# Interface mutations in a minibinder against a ToxN/AbiQ family toxin

A protein surface that mixes lysines, polar loops and exposed nonpolar groups poses a chemical problem: a binder must make up for the water it displaces while fitting an irregular shape. The site examined here was such a surface, on a ToxN/AbiQ family toxin from a type III toxin-antitoxin system of Bacillota.

Target sequence: MKFSFYRADALYCDYLRKSDPCVPYTMDQKEARPFIGIVLTLNDYDYYAPLTSPKPKHLHMKNQVDFLKINGGVWGAINFNNMIPIHSDQLEHIDIRILPTDDKATVDYKNLLANQLSWCNTSANAASIIQKAEKLYRIITSKTARPQLAKRCCDFRVLEVAMDHYIDCQHMQDDPGLRSAMAKLNPVTHTQEQPVAHDKEQDWTH

Starting minibinder, 70 residues: MKVRKLTDEEIEEAIRRLKEDPGFRERFEEFYMGHDPTDEGETLEDILNYLRNDPETRNLLAHFLAEEAQ

The two are predicted to dock like this:
């Protein structure tokens, strides 16, 4: 398996966040530094795992079950705590090639991305990435995480249900015949009024 | 939810509030930990420096403020 960089669709992330406030935020596509992530497969779902740019703290933080430093933190980290299930329709592949017209800041950023990607794609590091994601998934879905870890991590099973619903709603919108048939059978189309966001928001902080 | 980019003035006002309002600070630190994990070595001053210099951290603050307003 070879990793590539992707941007996650902002509207999809907003939809998922109604169920789980740990879902990552994206930046405006007009920004010079879009949020990016890698994609890997867990339990027959594709997962988007976001990367972060390096900060001084990364040099002294220890790896954790939900956190992996890239080159000792010199090139930032992977935040598995915020990984989300995602479908290819909600992904945009990021081309990191340097263009002759790129300014210095853009060149520096693309060089960072190239270093991060090369690091992720070595055999040992790719294996570590997969192992951390699989371990975190198991801990969260089996409900054995300590309270602080559980609190900062996405609820993967809840988000898988939310993703499946999101994809189903898109299929109904893309199939006028099915949408019309469903309206005839049920005057109130409950799938369009799905309360997933209410369940998660009710579980959150009061 | 789409949020607009914060101005430097809005960032400095948020910084003042983080220094002076313990409740606001505690809620932001909890939010921040969920989106940009850290260890016990990161100080408030480190986070404030990121707010001045790091677009990723500024974006998190913008989203936090939008959530607080709801």
């Amino acid at each position: 398996m070879k990793f590539s960089f992707y941007r996650a669709d902002a509207l999809y992330c907003d939809y998922l966040r109604k169920s789980d406030p740990c879902v990552p935020y994206t930046m405006d596509q007009k920004e010079a530094r879009p949020f990016i992530g890698i994609v890997l497969t867990l339990n027959d779902y594709d997962y988007y795992a976001p990367l972060t740019s390096p900060k001084p703290k990364h040099l002294h933080m220890k790896n954790q079950v939900d956190f992996l430093k890239i080159n000792g933190g010199v090139w930032g980290a992977i935040n598995f705590n915020n990984m989300i299930p995602i479908h290819s329709d909600q992904l945009e592949h990021i081309d990191i090639r340097i263009l002759p017209t790129d300014d210095k800041a853009t060149v520096d950023y693309k060089n960072l991305l190239a270093n991060q990607l090369s690091w992720c794609n070595t055999s040992a590091n790719a294996a570590s990435i997969i192992q951390k994601a699989e371990k975190l998934y198991r801990i969260i879905t089996s409900k054995t995480a300590r309270p602080q870890l559980a609190k900062r991590c996405c609820d993967f099973r809840v988000l898988e249900v939310a993703m499946d619903h999101y994809i189903d709603c898109q299929h109904m919108q893309d199939d006028p015949g099915l949408r019309s048939a469903m309206a005839k059978l049920n005057p109130v189309t409950h799938t369009q009024e799905q309360p997933v966001a209410h369940d998660k928001e009710q579980d959150w902080t009061h | 939810m789409k949020v607009r980019k914060l101005t430097d003035e809005e960032i400095e006002e948020a910084i003042r509030r983080l220094k002076e309002d313990p409740g606001f600070r505690e809620r932001f630190e909890e939010f921040y930990m969920g989106h940009d994990p850290t260890d016990e070595g990161e100080t408030l001053e480190d986070i404030l420096n990121y707010l001045r210099n790091d677009p990723e951290t500024r974006n998190l603050l913008a989203h936090f403020l939008a959530e607080e307003a709801q």

Nothing was tested at the bench; all structures and effects on binding were computed. Each variant was compared with the template, the best design up to that point.

## 1. D36H

Binder loop residue D36 formed salt bridges with target K55 and K57 and a backbone hydrogen bond to K57. D36H was predicted to be a roughly neutral change. Histidine kept the backbone bond, lay against both lysines and added a hydrogen bond to K57, which may have offset the lost salt bridges.

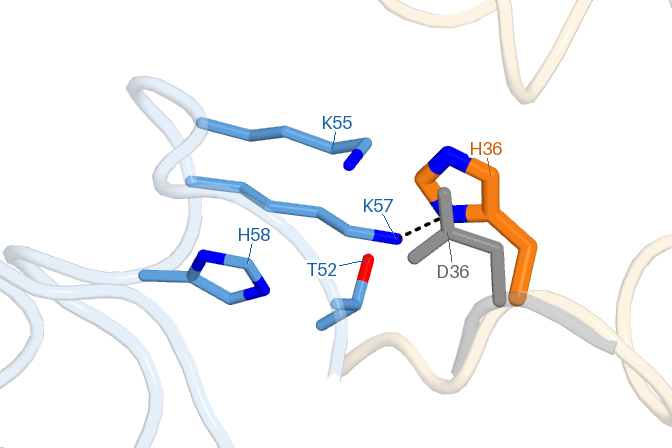
D36H near target T52, K55, K57 and H58, with the old side chain gray, the new one orange and target residues blue. Here and below, any dashes link polar atoms that lie close in one sampled model; the discussion ignores those that don't recur across predictions.

## 2. D36F

The same lysine-paired aspartate was replaced with phenylalanine. With D36F, the binder was expected to engage the target about as readily as before. The ring rested against target R33 and T52, and binder P37 gained contact with target F67 and N79. Packing apparently compensated for the missing charge.

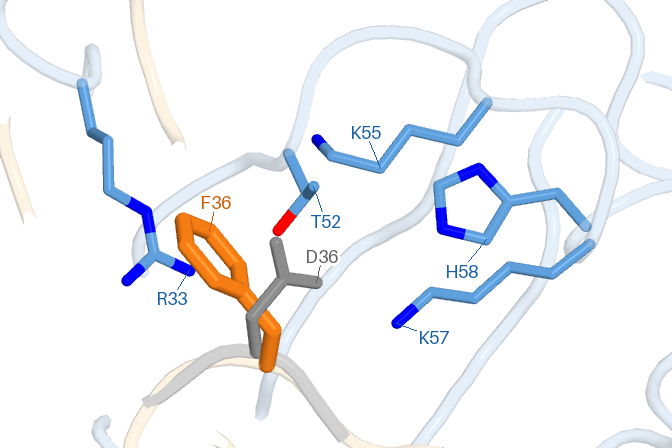
D36F among target R33, T52, K55 and K57.

## 3. Y50L

Y50, in binder helix 3, lay against target K55 and P56. Leucine helped predicted binding, and Y50L became the template. L50 touched only K55, so the contacts did not explain the gain.

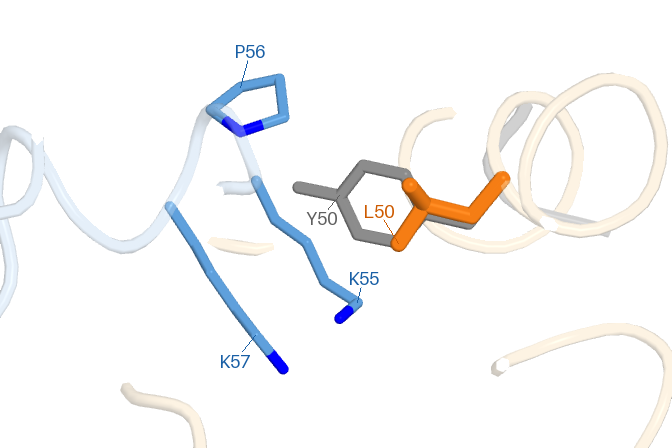
Y50L beside target K55, P56 and K57.

## 4. D54Y

Binder loop residue D54 formed a salt bridge with target K55. The binder bearing D54Y fell far short of the template in the predictions. It could not be placed reliably on the target, possibly because the charge pair had helped to locate this loop.

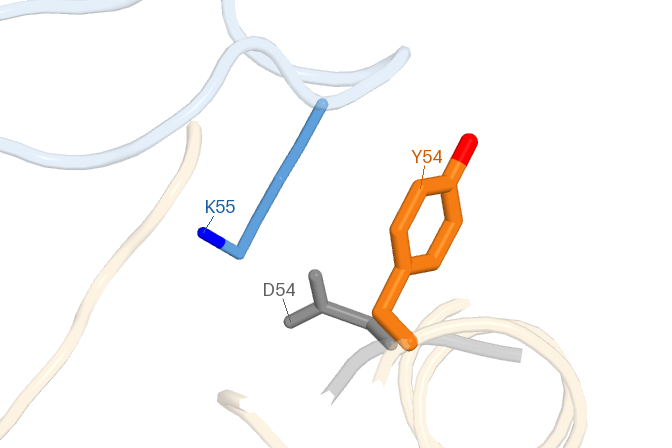
D54Y, overlaid on the template's pose, near target K55.

## 5. T57Y

T57, in binder helix 4, only grazed target K55. Against the target, the T57Y variant was predicted to perform far worse than the template. Tyrosine pressed against K55, but binder D36 lost its salt bridge to that lysine and its backbone bond to target K57. Binder K5 also lost a salt bridge to target E31. The added bulk probably disturbed the surrounding polar contacts.

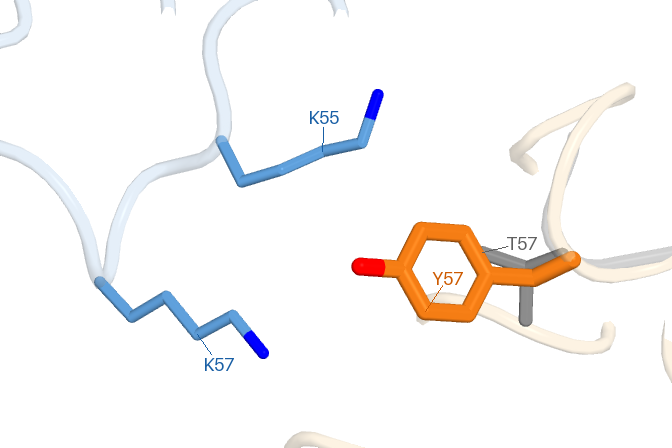
Binder mutation T57Y beside target K55 and K57.

## 6. H35L

H35, in binder helix 2, hydrogen-bonded to the backbone of target P21 and lay against C22 and Y25. Once H35L was made, the modelled interaction was severely undermined. No dependable binding geometry emerged. Leucine offers neither a flat ring nor a hydrogen-bonding group, and the site may need at least one.

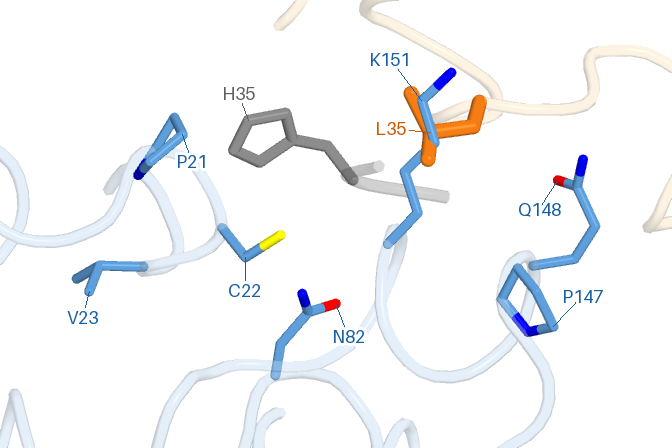
H35L, superimposed on the template's pose, near target P21, C22, V23 and N82.

## 7. E56R

E56, in binder helix 4, hydrogen-bonded to the side chain and backbone of target S53 and paired with K55. E56R gave a much poorer predicted binder, whose position on the target was uncertain. Arginine probably could not accept those hydrogen bonds and would have brought like charges together.

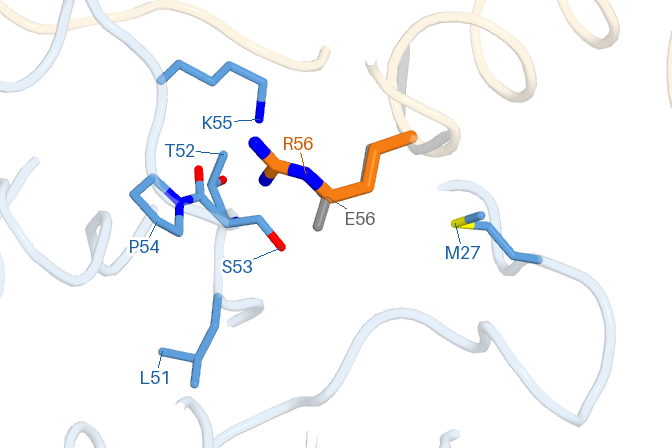
E56R, placed in the template's pose, near target M27, T52, S53 and K55.

## 8. D39N

Binder loop residue D39 hydrogen-bonded to target H60 and touched M61. With D39N, the binder was expected to bind far less readily. The complex was too uncertain for contacts to be assigned. Because asparagine is nearly the same size, the loss pointed to a role for the carboxylate's charge or its ability to accept hydrogen bonds.

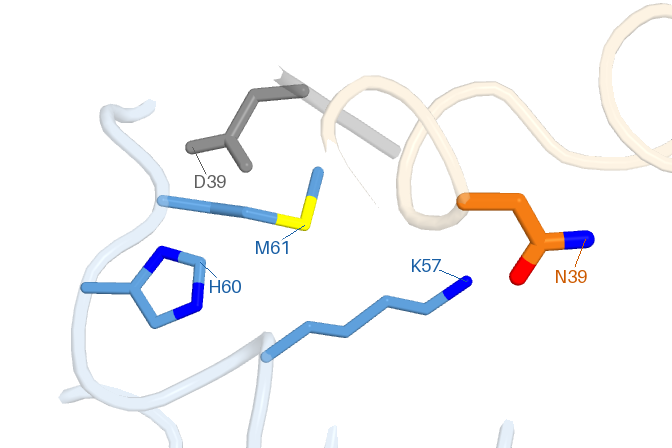
D39N, overlaid on the template's pose, near target K57, H60 and M61.

## 9. D36M

In the Y50L template, binder D36 still bridged target K55 and K57. Methionine improved computed binding, making D36M/Y50L the template. M36 lay along both lysines, and binder D54 added packing against K55. A flexible nonpolar chain may have suited the lysines' hydrocarbon stems while neighbouring acids satisfied their charges.

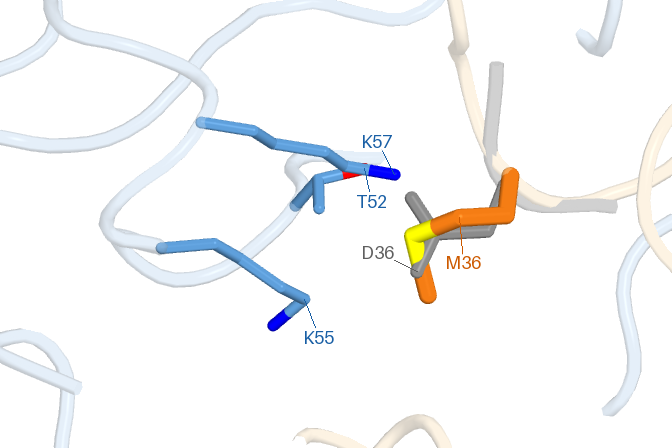
D36M beside target T52, K55 and K57.

## 10. G34R

G34, in binder helix 2, made a backbone hydrogen bond to target N82. The binder bearing G34R was predicted to outperform the template, and G34R/D36M/Y50L was carried forward. Arginine kept that bond and reached target P21 and C22, while binder P37 and E56 gained contact with target T52 and M27, respectively. The benefit likely came from broader packing, as no new salt bridge appeared.

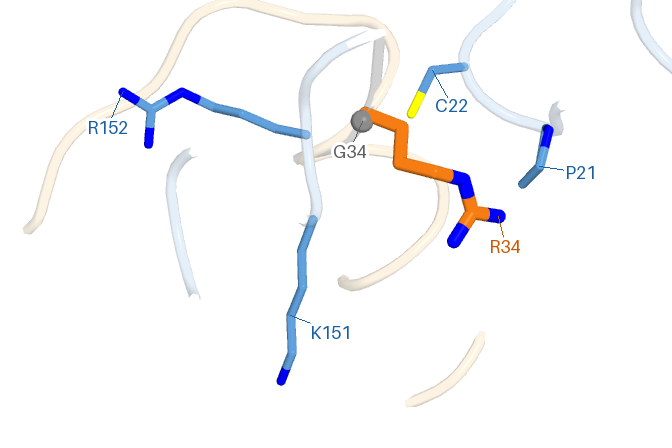
G34R near target P21, C22, K151 and R152.

## 11. M36W

Binder M36 rested on target K55 and K57. The M36W variant performed far worse than the template in the calculations. Tryptophan contacted target R33, T52 and K55 but left K57, and binder P37 and E56 both lost their packing against T52. The large, rigid ring probably crowded its neighbours.

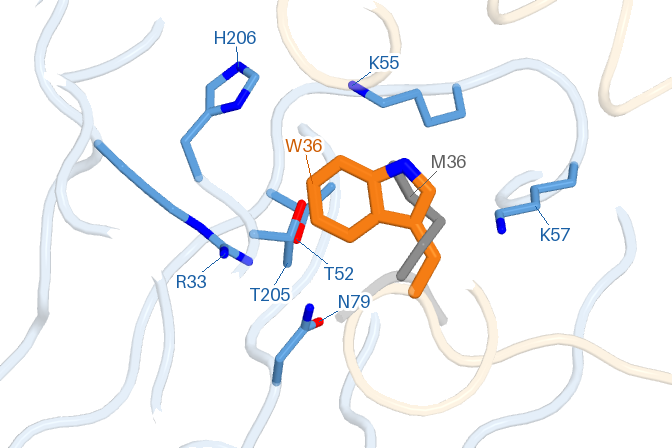
M36W among target R33, T52, K55, K57 and N79.

## 12. H35F

Binder H35 still bonded to the target P21 backbone and touched C22 and Y25. After H35F, the predicted interaction was largely preserved, and the template was retained. Phenylalanine lost the P21 bond but contacted target C22, P24 and Y25 and made a backbone hydrogen bond to N79. Taken with H35L, this suggested that a flat ring mattered more than the side-chain hydrogen bond.

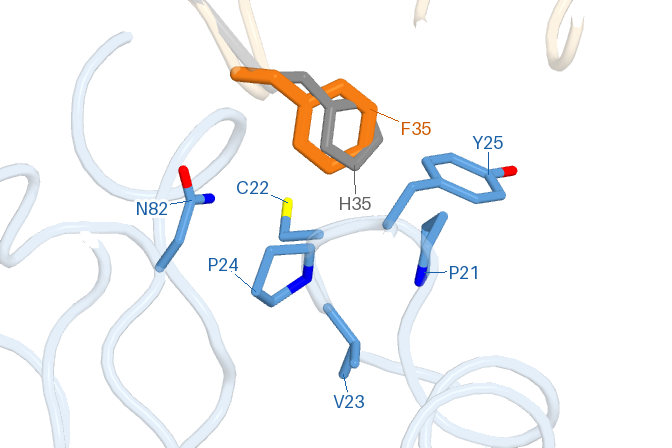
H35F beside target P21, C22, P24 and Y25.

## 13. D54Y

D54Y was next applied to the G34R/D36M/Y50L template, in which binder D54 both packed against and paired with target K55. The result was a weaker predicted binder. Y54 lay against target K55 and P56, but this evidently did not replace the salt bridge, consistent with variant 4.

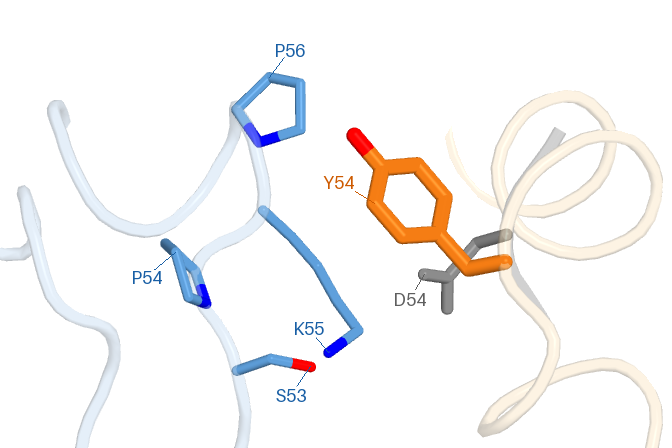
D54Y near target S53, P54, K55 and P56.

## 14. N59Y

N59, in binder helix 4, touched target M27. With N59Y, the binder was expected to bind much as before, and the mutation was not kept. Tyrosine contacted target T26 and M27 and hydrogen-bonded to the T26 backbone. The loss of contact between binder P37 and target T52 may have cancelled these gains.

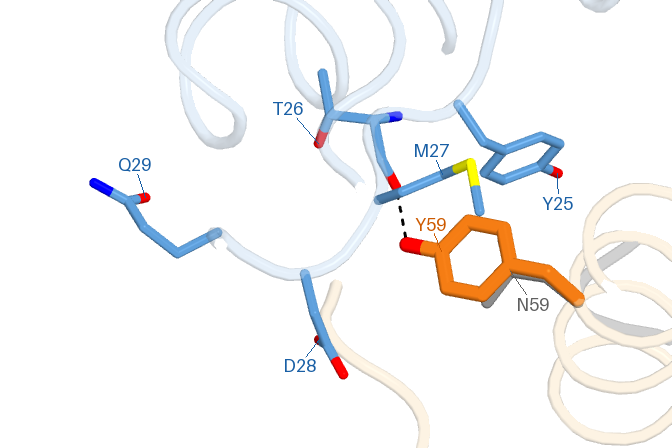
N59Y beside target Y25, T26 and M27.

## 15. T43S

Binder loop residue T43 had no persistent contact with the target. T43S left predicted binding essentially unchanged, and the template stood. Serine made no lasting contact either, which probably explained why the methyl group was dispensable.

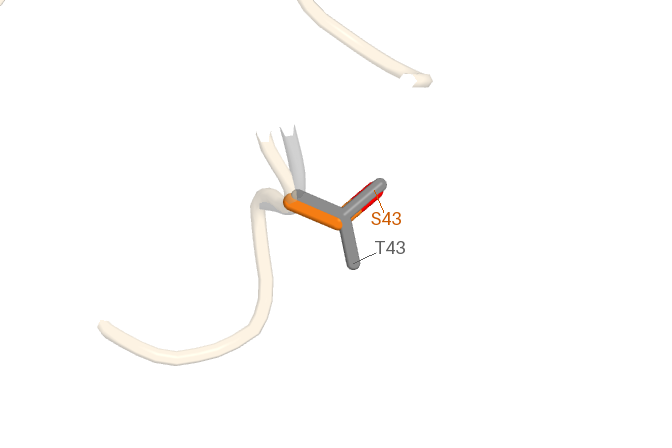
T43S, with no target residue close enough to be drawn.

## The final design and what the target favors

The best design was G34R/D36M/Y50L, which had a confidently modelled interface and was predicted to bind far better than the starting minibinder.

Final sequence: MKVRKLTDEEIEEAIRRLKEDPGFRERFEEFYMRHMPTDEGETLEDILNLLRNDPETRNLLAHFLAEEAQ

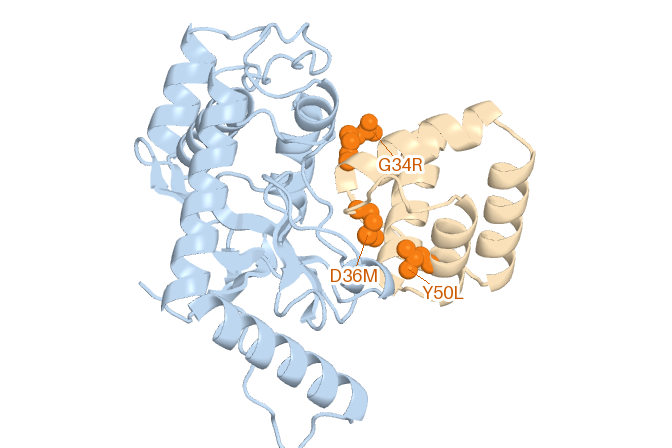
The final complex, with the target pale blue, the binder pale orange and the G34R, D36M and Y50L side chains as orange spheres.

The predictions favored a binder that surrounded target K55 and K57 with both charge and nonpolar surface. Binder D54 and E56 paired with K55, E56 also held target S53, and binder E42, which was not varied, paired with K57. Flexible methionine at binder position 36 and leucine at 50 supplied packing, and aspartate was preferred to asparagine at 39.

Along target P21 to Y25, the predictions favored arginine at binder position 34 and a flat ring, histidine or phenylalanine, at 35. Binder F31 and H63 against target Y25, and binder P37 against target T52, F67 and N79, also formed part of the interface but were not varied. Binder positions 43 and 59 tolerated the mutations tried.

The changes to avoid, by these predictions, were loss of the acid at binder position 39, 54 or 56, leucine at 35, tryptophan at 36 and tyrosine at 57.